User: The target is an integrase family protein from Streptomyces.

Target sequence: MGTRRVVPWQPERVFAVRAAMVERFRTMVDVGAGCGLRQGEILGLCVDELDFDTGTLHVVQQLKLSLSKPVFAPPKGGKLRDVPLPDPVVEALQEHITRFPPVEVTLPWMRGTGQPVTKRLIFSGPNGGHVWRTSLNEDHWKPSLAKAGVIPEAKSREHAAAREHGMHALRHFYASVLLDAGESIKAVSEYLGHSDPGLTLKVYAHLMPSSRDRARKAIGRALRPQEPGQ

Starting minibinder: MKKLTLDELKKIAKRVGKEYKKNNPDFDEDDLLDLIFMLKKARKKSKDGKAIESDHVEDSIYWFFDDDGDYVDIDFDELFDQ

The two are predicted to dock like this:
């Protein structure tokens, strides 16, 4: 099996990369780290999926390529989900929307020949339209990694390789924070959009805190009456 | 680190796509073609224009799947034939 283990970023690295990002795309860091979205789900995020009243983000589509053409599509595996929308992310999104109002973008659904659908995208390019993943990665993400000290500064037009430091590192941060806070694998699996909690466990088991003391204390509490039924 | 030709990139994409499909049954031939297109584009942008460094190929592949990386059980050192 693979021997590579996830080493999640510390919060200081998340903050440094956020600060290094151009203002138009900076809030992508808040959404990735705070809500655990995949890059395609961030690129396809619409204002209509933000429920500020209930603190919920509805993950219902992604932006991807189909034979080199941009399309909207369901999330990977067709798995829709709702994730908590924490107050700091709400604040960042509200500030972002005020400065960069949502832009209507029409793309085919699923395939280049699919039915056109129009979405009010939160993240758009400087001339309107959707954000191209490759341009985001090469022109903004990698330079921000370098500026934040995550990878070396470029000696030419080409930045250093940074395989483990793609935007998915923000999802790893998100998962690690929840697991450290005691969230169940089942809950983390649901928020990440994994259809099988076994896959979540395979990726993140090494980040789970030791449970021996917790097990002792839980049984100890259960066997010491404080109220009836305990 | 190895510079990879177009033929090597296609073989790598097919091998990686096969491994990815094991846990991602929705990965289809159109997705494989998109992976190959992306690697061709990355190769075209390289300094050589004919070959690409293996660590940049690895970057491109990991970032293409837009995933936790746990679904692709591949030893890239072995794959690139050190």
């Amino acid at each position: 099996m693979g021997t590579r283990r996830v080493v999640p970023w510390q919060p200081e690295r998340v903050f440094a990369v956020r600060a290094a990002m151009v203002e138009r795309f900076r809030t992508m860091v808040d959404v990735g780290a705070g809500c655990g979205l995949r890059q395609g789900e961030i690129l396809g995020l619409c204002v209509d999926e933000l429920d500020f009243d209930t603190g919920t983000l509805h993950v219902v589509q992604q932006l991807k390529l189909s034979l080199s053409k941009p399309v909207f599509a369901p999330p990977k595996g067709g798995k829709l989900r709702d994730v908590p929308l924490p107050d700091p992310v709400v604040e960042a999104l509200q500030e972002h929307i005020t400065r960069f109002p949502p832009v209507e973008v029409t793309l085919p659904w699923m395939r280049g020949t699919g039915q056109p659908v129009t979405k009010r995208l939160i993240f758009s390019g400087p001339n309107g339209g959707h954000v191209w993943r490759t341009s985001l990665n090469e022109d903004h993400w990698k330079p921000s990694l370098a500026k934040a000290g995550v990878i070396p500064e470029a000696k030419s037009r080409e930045h250093a390789a940074a395989r483990e430091h793609g935007m998915h590192a923000l999802r790893h941060f998100y998962a690690s924070v929840l697991l450290d806070a005691g969230e169940s694998i089942k809950a983390v699996s649901e928020y990440l959009g994994h259809s099988d909690p076994g896959l979540t466990l395979k990726v993140y088991a090494h980040l789970m805190p030791s449970s021996r003391d917790r097990a002792r204390k839980a049984i100890g509490r259960a066997l010491r009456p404080q109220e009836p039924g305990q | 680190m190895k510079k990879l030709t177009l033929d090597e990139l296609k073989k790598i994409a097919k091998r990686v796509g096969k491994e990815y499909k094991k846990n991602n049954p929705d990965f289809d031939e159109d997705d494989l073609l998109d992976l190959i297109f992306m690697l061709k584009k990355a190769r075209k942008k390289s300094k050589d224009g004919k070959a690409i460094e293996s660590d940049h190929v690895e970057d491109s592949i990991y970032w293409f799947f837009d995933d936790d990386g746990d679904y692709v059980d591949i030893d890239f050192d072995e794959l690139f034939d050190q």

Advisor: All structures and binding outcomes here are computed predictions, not measurements.

User: How would the binder edits N24->D, D34->N, F37->Y and K45->H change the interaction?

Advisor: They are predicted to weaken it, so the starting design remains the incumbent. Loop residue D24 turns a hydrogen bond with target K76 into a salt bridge. In helix 2, N34 bonds to the target backbone at L65 and L67 instead of L67 and S68, Y37 still lies against S68, and H45 loses the bridge to target E138. The binder shifts, and no single edit can be blamed.

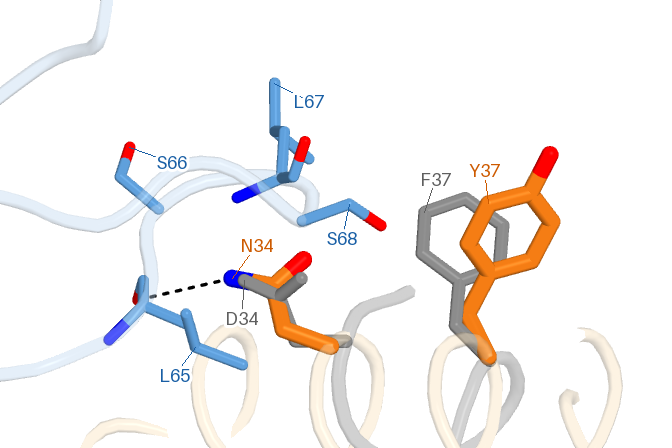
D34->N and F37->Y beside target L65 to S68, with old side chains gray, new ones orange and target residues blue. Each close-up shows one of several predicted models, with close polar atoms joined by dashes; the text counts only contacts that most of the models share.

User: Might the E58->D variant bind more poorly?

Advisor: Yes, far poorer binding is expected. E58, in helix 3, rests against target R163 and forms a salt bridge with it. Aspartate keeps the charge but is one carbon shorter, so length may matter, though the variant has no reliable placement to show how.

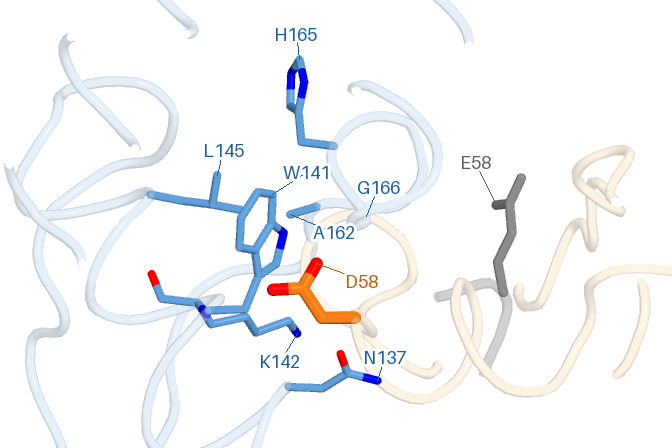
E58->D, laid onto the earlier pose, near target W141, K142 and A162.

User: With S60->V, does the binder become less sticky?

Advisor: No, it is predicted to be stickier and becomes the incumbent. This helix 3 position has no lasting target contact before or after, and binder D68 stops leaning on target H172. The contacts do not explain the gain.

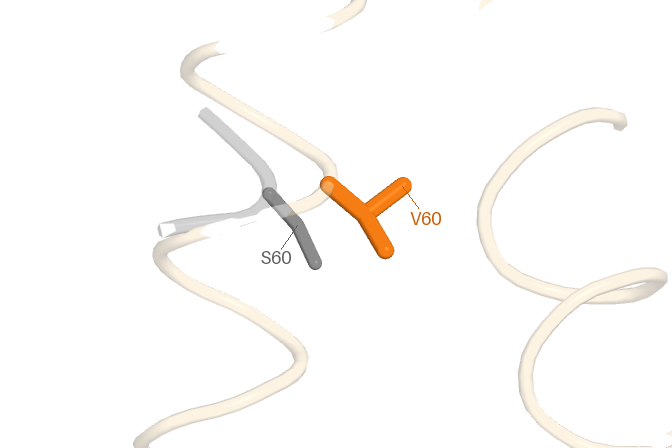
S60->V, with no target residue close enough to draw.

User: Would swapping the incumbent for the E53->F, F65->W, D67->N and D73->L variant improve our hit?

Advisor: No, a large setback is predicted, with no dependable pose. In the incumbent, the backbone of F65 in helix 3 bonds to target K76. In the loops, D67 grazes K76, D73 grazes the target's N-terminus and E53 has no stable partner. The cause cannot be isolated.

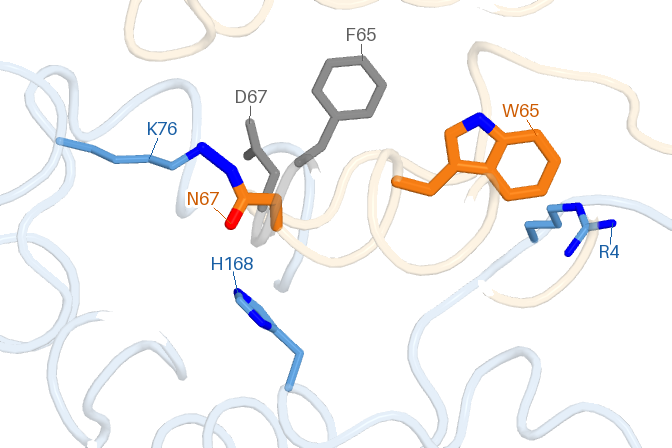
D67->N and F65->W near target R4, K76 and H168.

User: How would D34->E, K47->F, E58->G and F64->Y change the interaction?

Advisor: They would greatly weaken predicted binding. The longer E34 bonds to the target backbone at L65 instead of L67 and S68, and loop position 47 loses its backbone bond to target E158. In helix 3, G58 gives up the bridge to target R163 and Y64 loses a faint contact with target R133. Any of these could contribute.

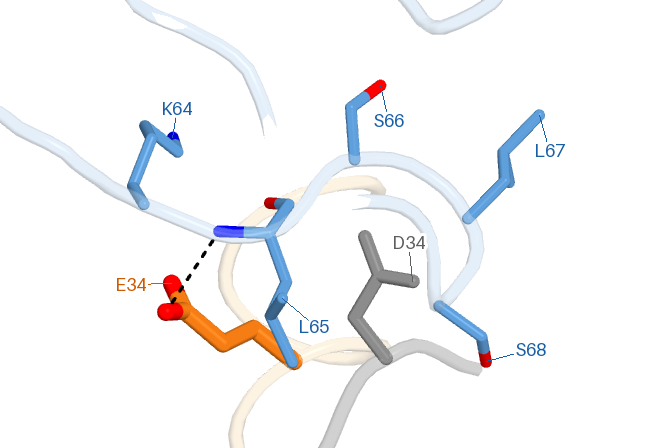
D34->E beside target K64 to S68.

User: Might the D30->S, E58->D and D67->L variant bind more poorly?

Advisor: Yes, much poorer binding is expected. S30, in helix 2, keeps touching target L67 but lacks the charge to pair with R111. Binder L67 brushes target H168 instead of K76. D58 still bridges to target R163, so preserving that pair is not enough.

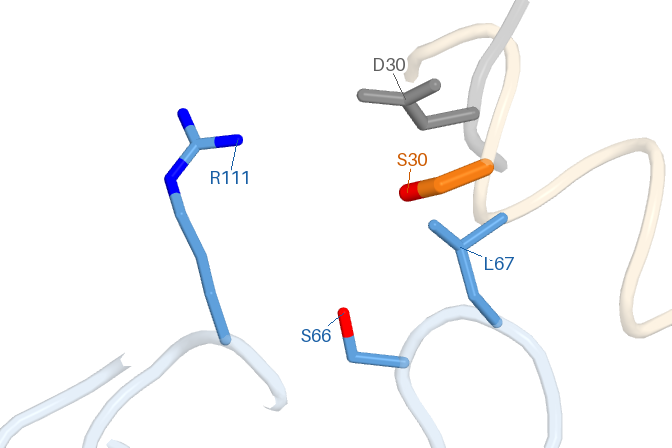
D30->S near target S66, L67 and R111.

User: With Y20->W, F37->K and D66->Q, does the binder become less sticky?

Advisor: Yes, far less sticky in the prediction. Loop residue D66 bonds to the target backbone at Q39 and G40 and pairs with R133. Neutral Q66 abandons these for target H168 and the R163 backbone, a plausible but unisolated cause. W20, in helix 1, only skims target K76, as tyrosine does, while K37 hydrogen-bonds to target S68.

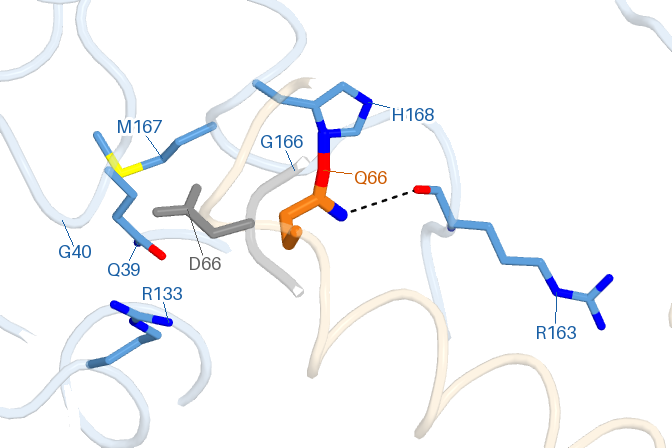
D66->Q among target Q39, G40, R133, R163 and H168.

User: Would swapping in D34->Y, K45->I, D59->Y and D70->L improve our hit?

Advisor: No, it is a large predicted setback, and the binder cannot be placed reliably. K45 and loop residue D70 have no stable partners in the incumbent. D59, in helix 3, pairs with target K142 and bonds to the backbone of A162 and R163. Bulky tyrosines may fit poorly where D34 and D59 hold the target backbone.

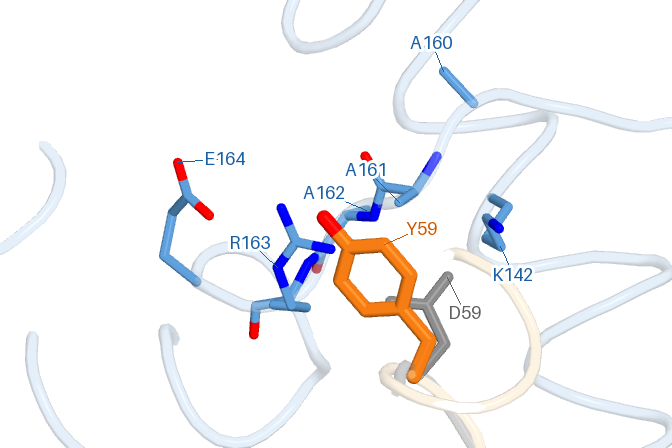
D59->Y, laid onto the earlier pose, near target K142, A162 and R163.

User: How would F37->N, I52->L, V72->E and Q82->R change the interaction?

Advisor: They are predicted to strengthen it, giving a new incumbent. N37 replaces aromatic packing with a hydrogen bond to target S68. In the loops, E72 newly reaches target K202 and V203, L52 stays off the interface, and R82 sits near the like-charged target R163. Binder D73 also gains a bridge to K202. The added contacts may outweigh that repulsion, but no edit earns sole credit.

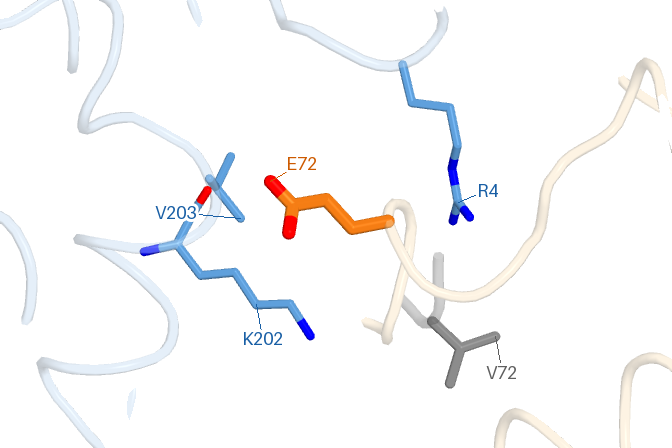
V72->E near target R4, K202 and V203, with the old binder laid onto the new pose.

User: Might the D34->G variant bind more poorly?

Advisor: Yes, far poorer binding is expected. Glycine loses the packing against target S66 and L67 and the backbone bonds at L67 and S68. A carboxylate is a good acceptor for backbone NH groups, so D34 probably anchors this target loop.

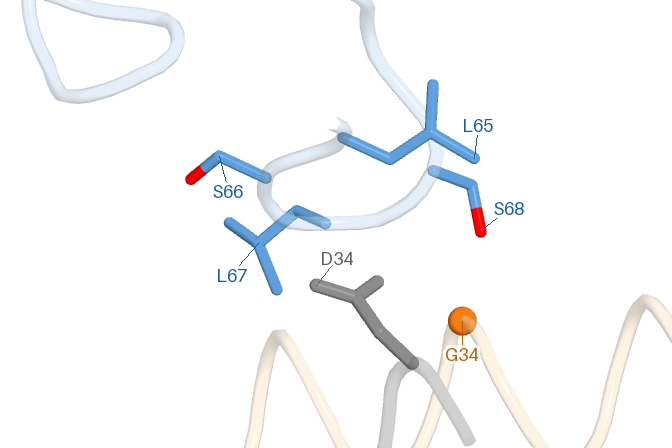
D34->G beside target L65 to S68.

User: With D55->A, H56->E and D68->E, does the binder become less sticky?

Advisor: Yes, much less sticky as modelled. In helix 3, A55 loses the bridge to target R163, and E56 leaves target E158, A160 and A161, perhaps repelled by E158. Loop residue E68 keeps its bridge to target R171 and gains H194 but loses R38. The pose moves, and binder D59 parts from target K142. These effects cannot be separated.

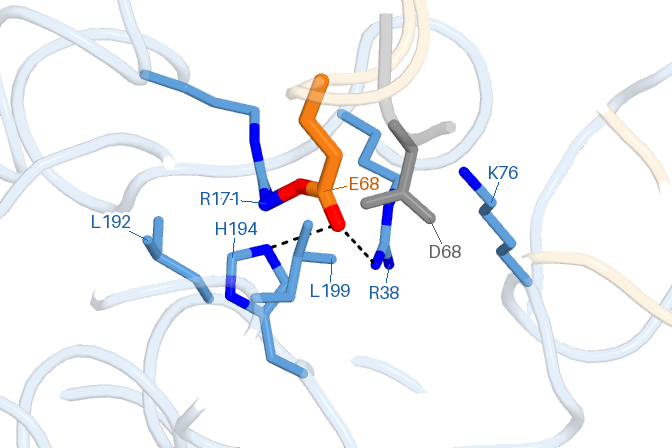
D68->E near target R38, R171 and H194.

User: Would swapping the incumbent for the W63->E variant improve our hit?

Advisor: No, the predicted change is lateral, and the incumbent stays. W63, in helix 3, lies against target N137, E138 and K142. E63 instead lies against target R133 and T134 and hydrogen-bonds to T134 and N137. Polar bonds seem to compensate for the lost ring.

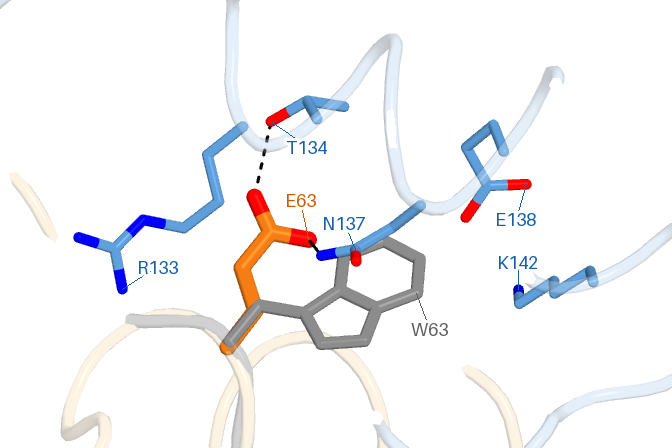
W63->E among target R133, T134, N137, E138 and K142.

User: How would I74->F change the interaction?

Advisor: It is predicted to weaken it. Neither side chain at this loop position holds the target. Binder N37 loses its bond to target S68, suggesting an indirect effect whose route is unclear.

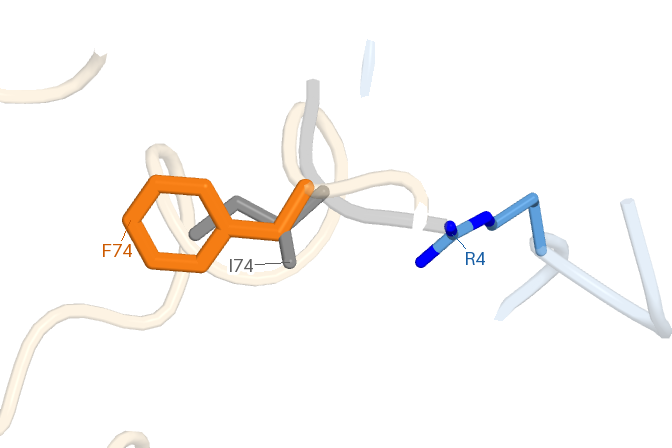
I74->F near target R4.

User: Might the D67->Q variant bind more poorly?

Advisor: Yes, far poorer binding is expected. D67 hydrogen-bonds to target H168, whereas Q67 engages target G40, K64, L65 and R133. The binder shifts, costing its N37, H56 and Y62 contacts, so the new partners apparently come at the expense of the wider fit.

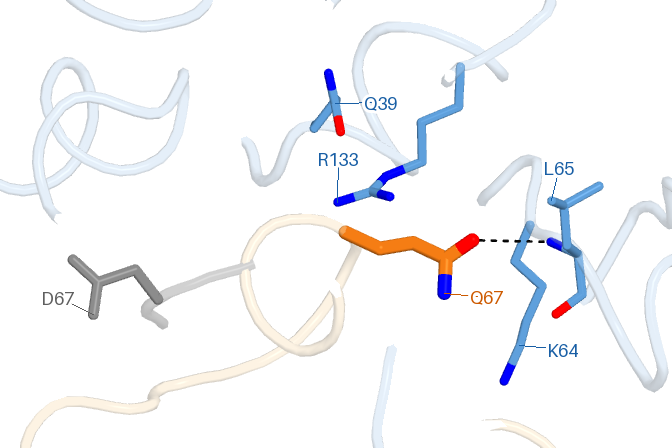
D67->Q near target Q39, K64, L65 and R133, with the old binder laid onto the new pose.

User: With Y20->M, F65->L, D66->E and I74->M, does the binder become less sticky?

Advisor: Yes, it is predicted to be far less sticky. Contacts at binder positions 20, 65 and 74 are unchanged. E66 keeps target G40 and R133 but loses R38 and Q39. Aspartate's shorter reach may suit this site, although the other edits could also matter.

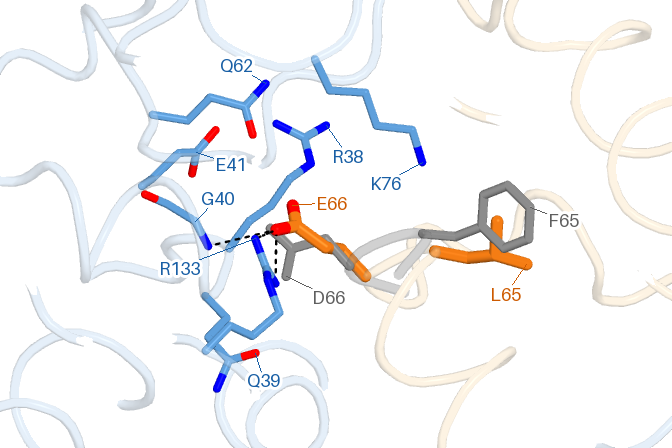
D66->E and F65->L near target R38, Q39, G40, K76 and R133.

User: Would swapping in D34->L improve our hit?

Advisor: No, a large setback is computed. Leucine touches target L65, but its side chain cannot hydrogen-bond to the L67 and S68 backbone. The binder moves, and its D55 loses target R163. Hydrophobic bulk seems no substitute for the carboxylate.

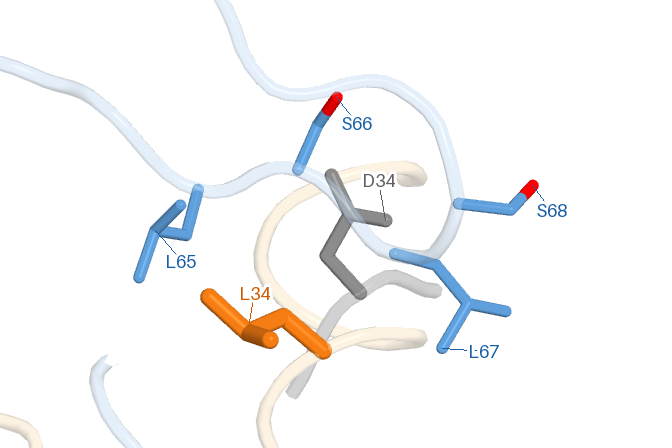
D34->L beside target L65 to S68.

User: How would I12->L, W63->E and D70->L change the interaction?

Advisor: They are predicted to strengthen it, and this variant becomes the incumbent. E63 again bonds to target T134 and N137. L12, in helix 1, stays off the interface, and L70 loses a glancing contact with target L199. Binder D77 gains a bridge to target R4 as D73 loses its bridge to K202. Since W63->E alone makes little difference, the gain presumably needs at least one of the leucines.

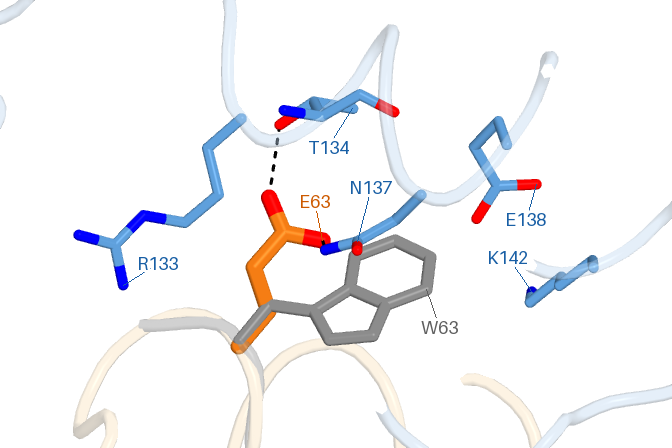
W63->E beside target R133, T134 and N137.

User: Might the D34->N, Y71->T and E72->D variant bind more poorly?

Advisor: Yes, much poorer binding is expected. N34 still bonds to the target backbone at L67 and S68, though a neutral amide may do so more weakly. In the binder's loop, T71 loses target R4 and D72 trades target K202 for V203. Each edit's share is unknown.

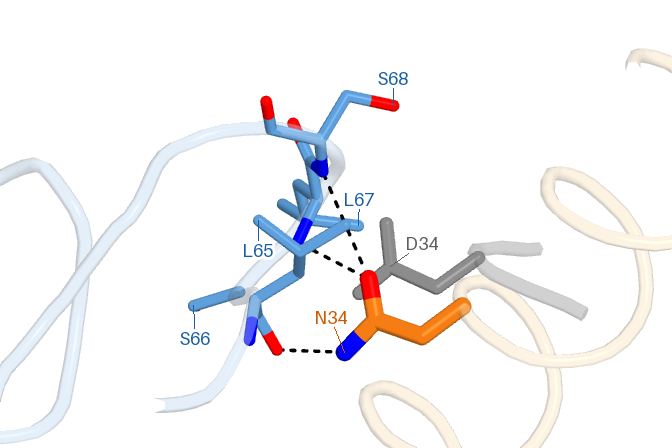
D34->N beside target L65 to S68.

User: Which design is best overall, and what does this target want?

Advisor: The best carries I12->L, F37->N, I52->L, S60->V, W63->E, D70->L, V72->E and Q82->R. It is predicted to bind far better than the start, with a confidently modelled interface.

Final sequence: MKKLTLDELKKLAKRVGKEYKKNNPDFDEDDLLDLINMLKKARKKSKDGKALESDHVEDVIYEFFDDDGLYEDIDFDELFDR

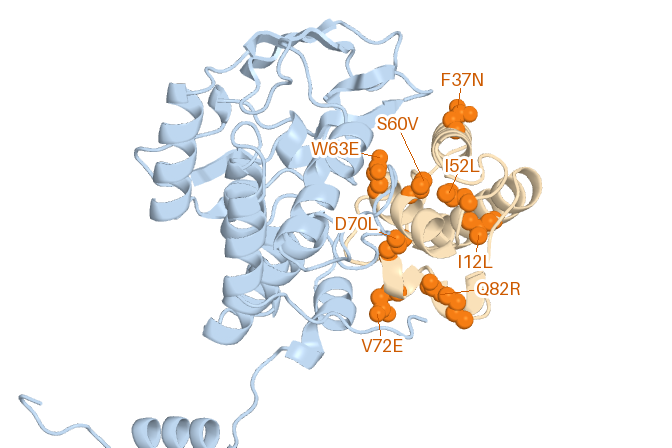
The final complex, with the target pale blue, the binder pale orange and side chains that differ from the start as orange spheres.

The predictions favor an acidic binder face that meets the target's basic side chains and exposed backbone. Single edits most clearly support aspartate at binder position 34 for the target's L67 and S68 backbone, glutamate at 58 for target R163, and aspartate at 67 near target K76 and H168. Combined edits suggest, less firmly, keeping binder D30, D55, D59, D66 and D68, which pair with target R111, R163, K142, R133 and R171 respectively, and binder H56 against target E158.

Binder position 63 accepts either tryptophan packing or glutamate hydrogen bonds. Away from the interface, valine is favored over serine at 60, and isoleucine over phenylalanine at 74. The predictions argue against removing, neutralizing or enlarging the aspartates that hold the target backbone, and against treating aspartate and glutamate as interchangeable, since length appears to matter alongside charge.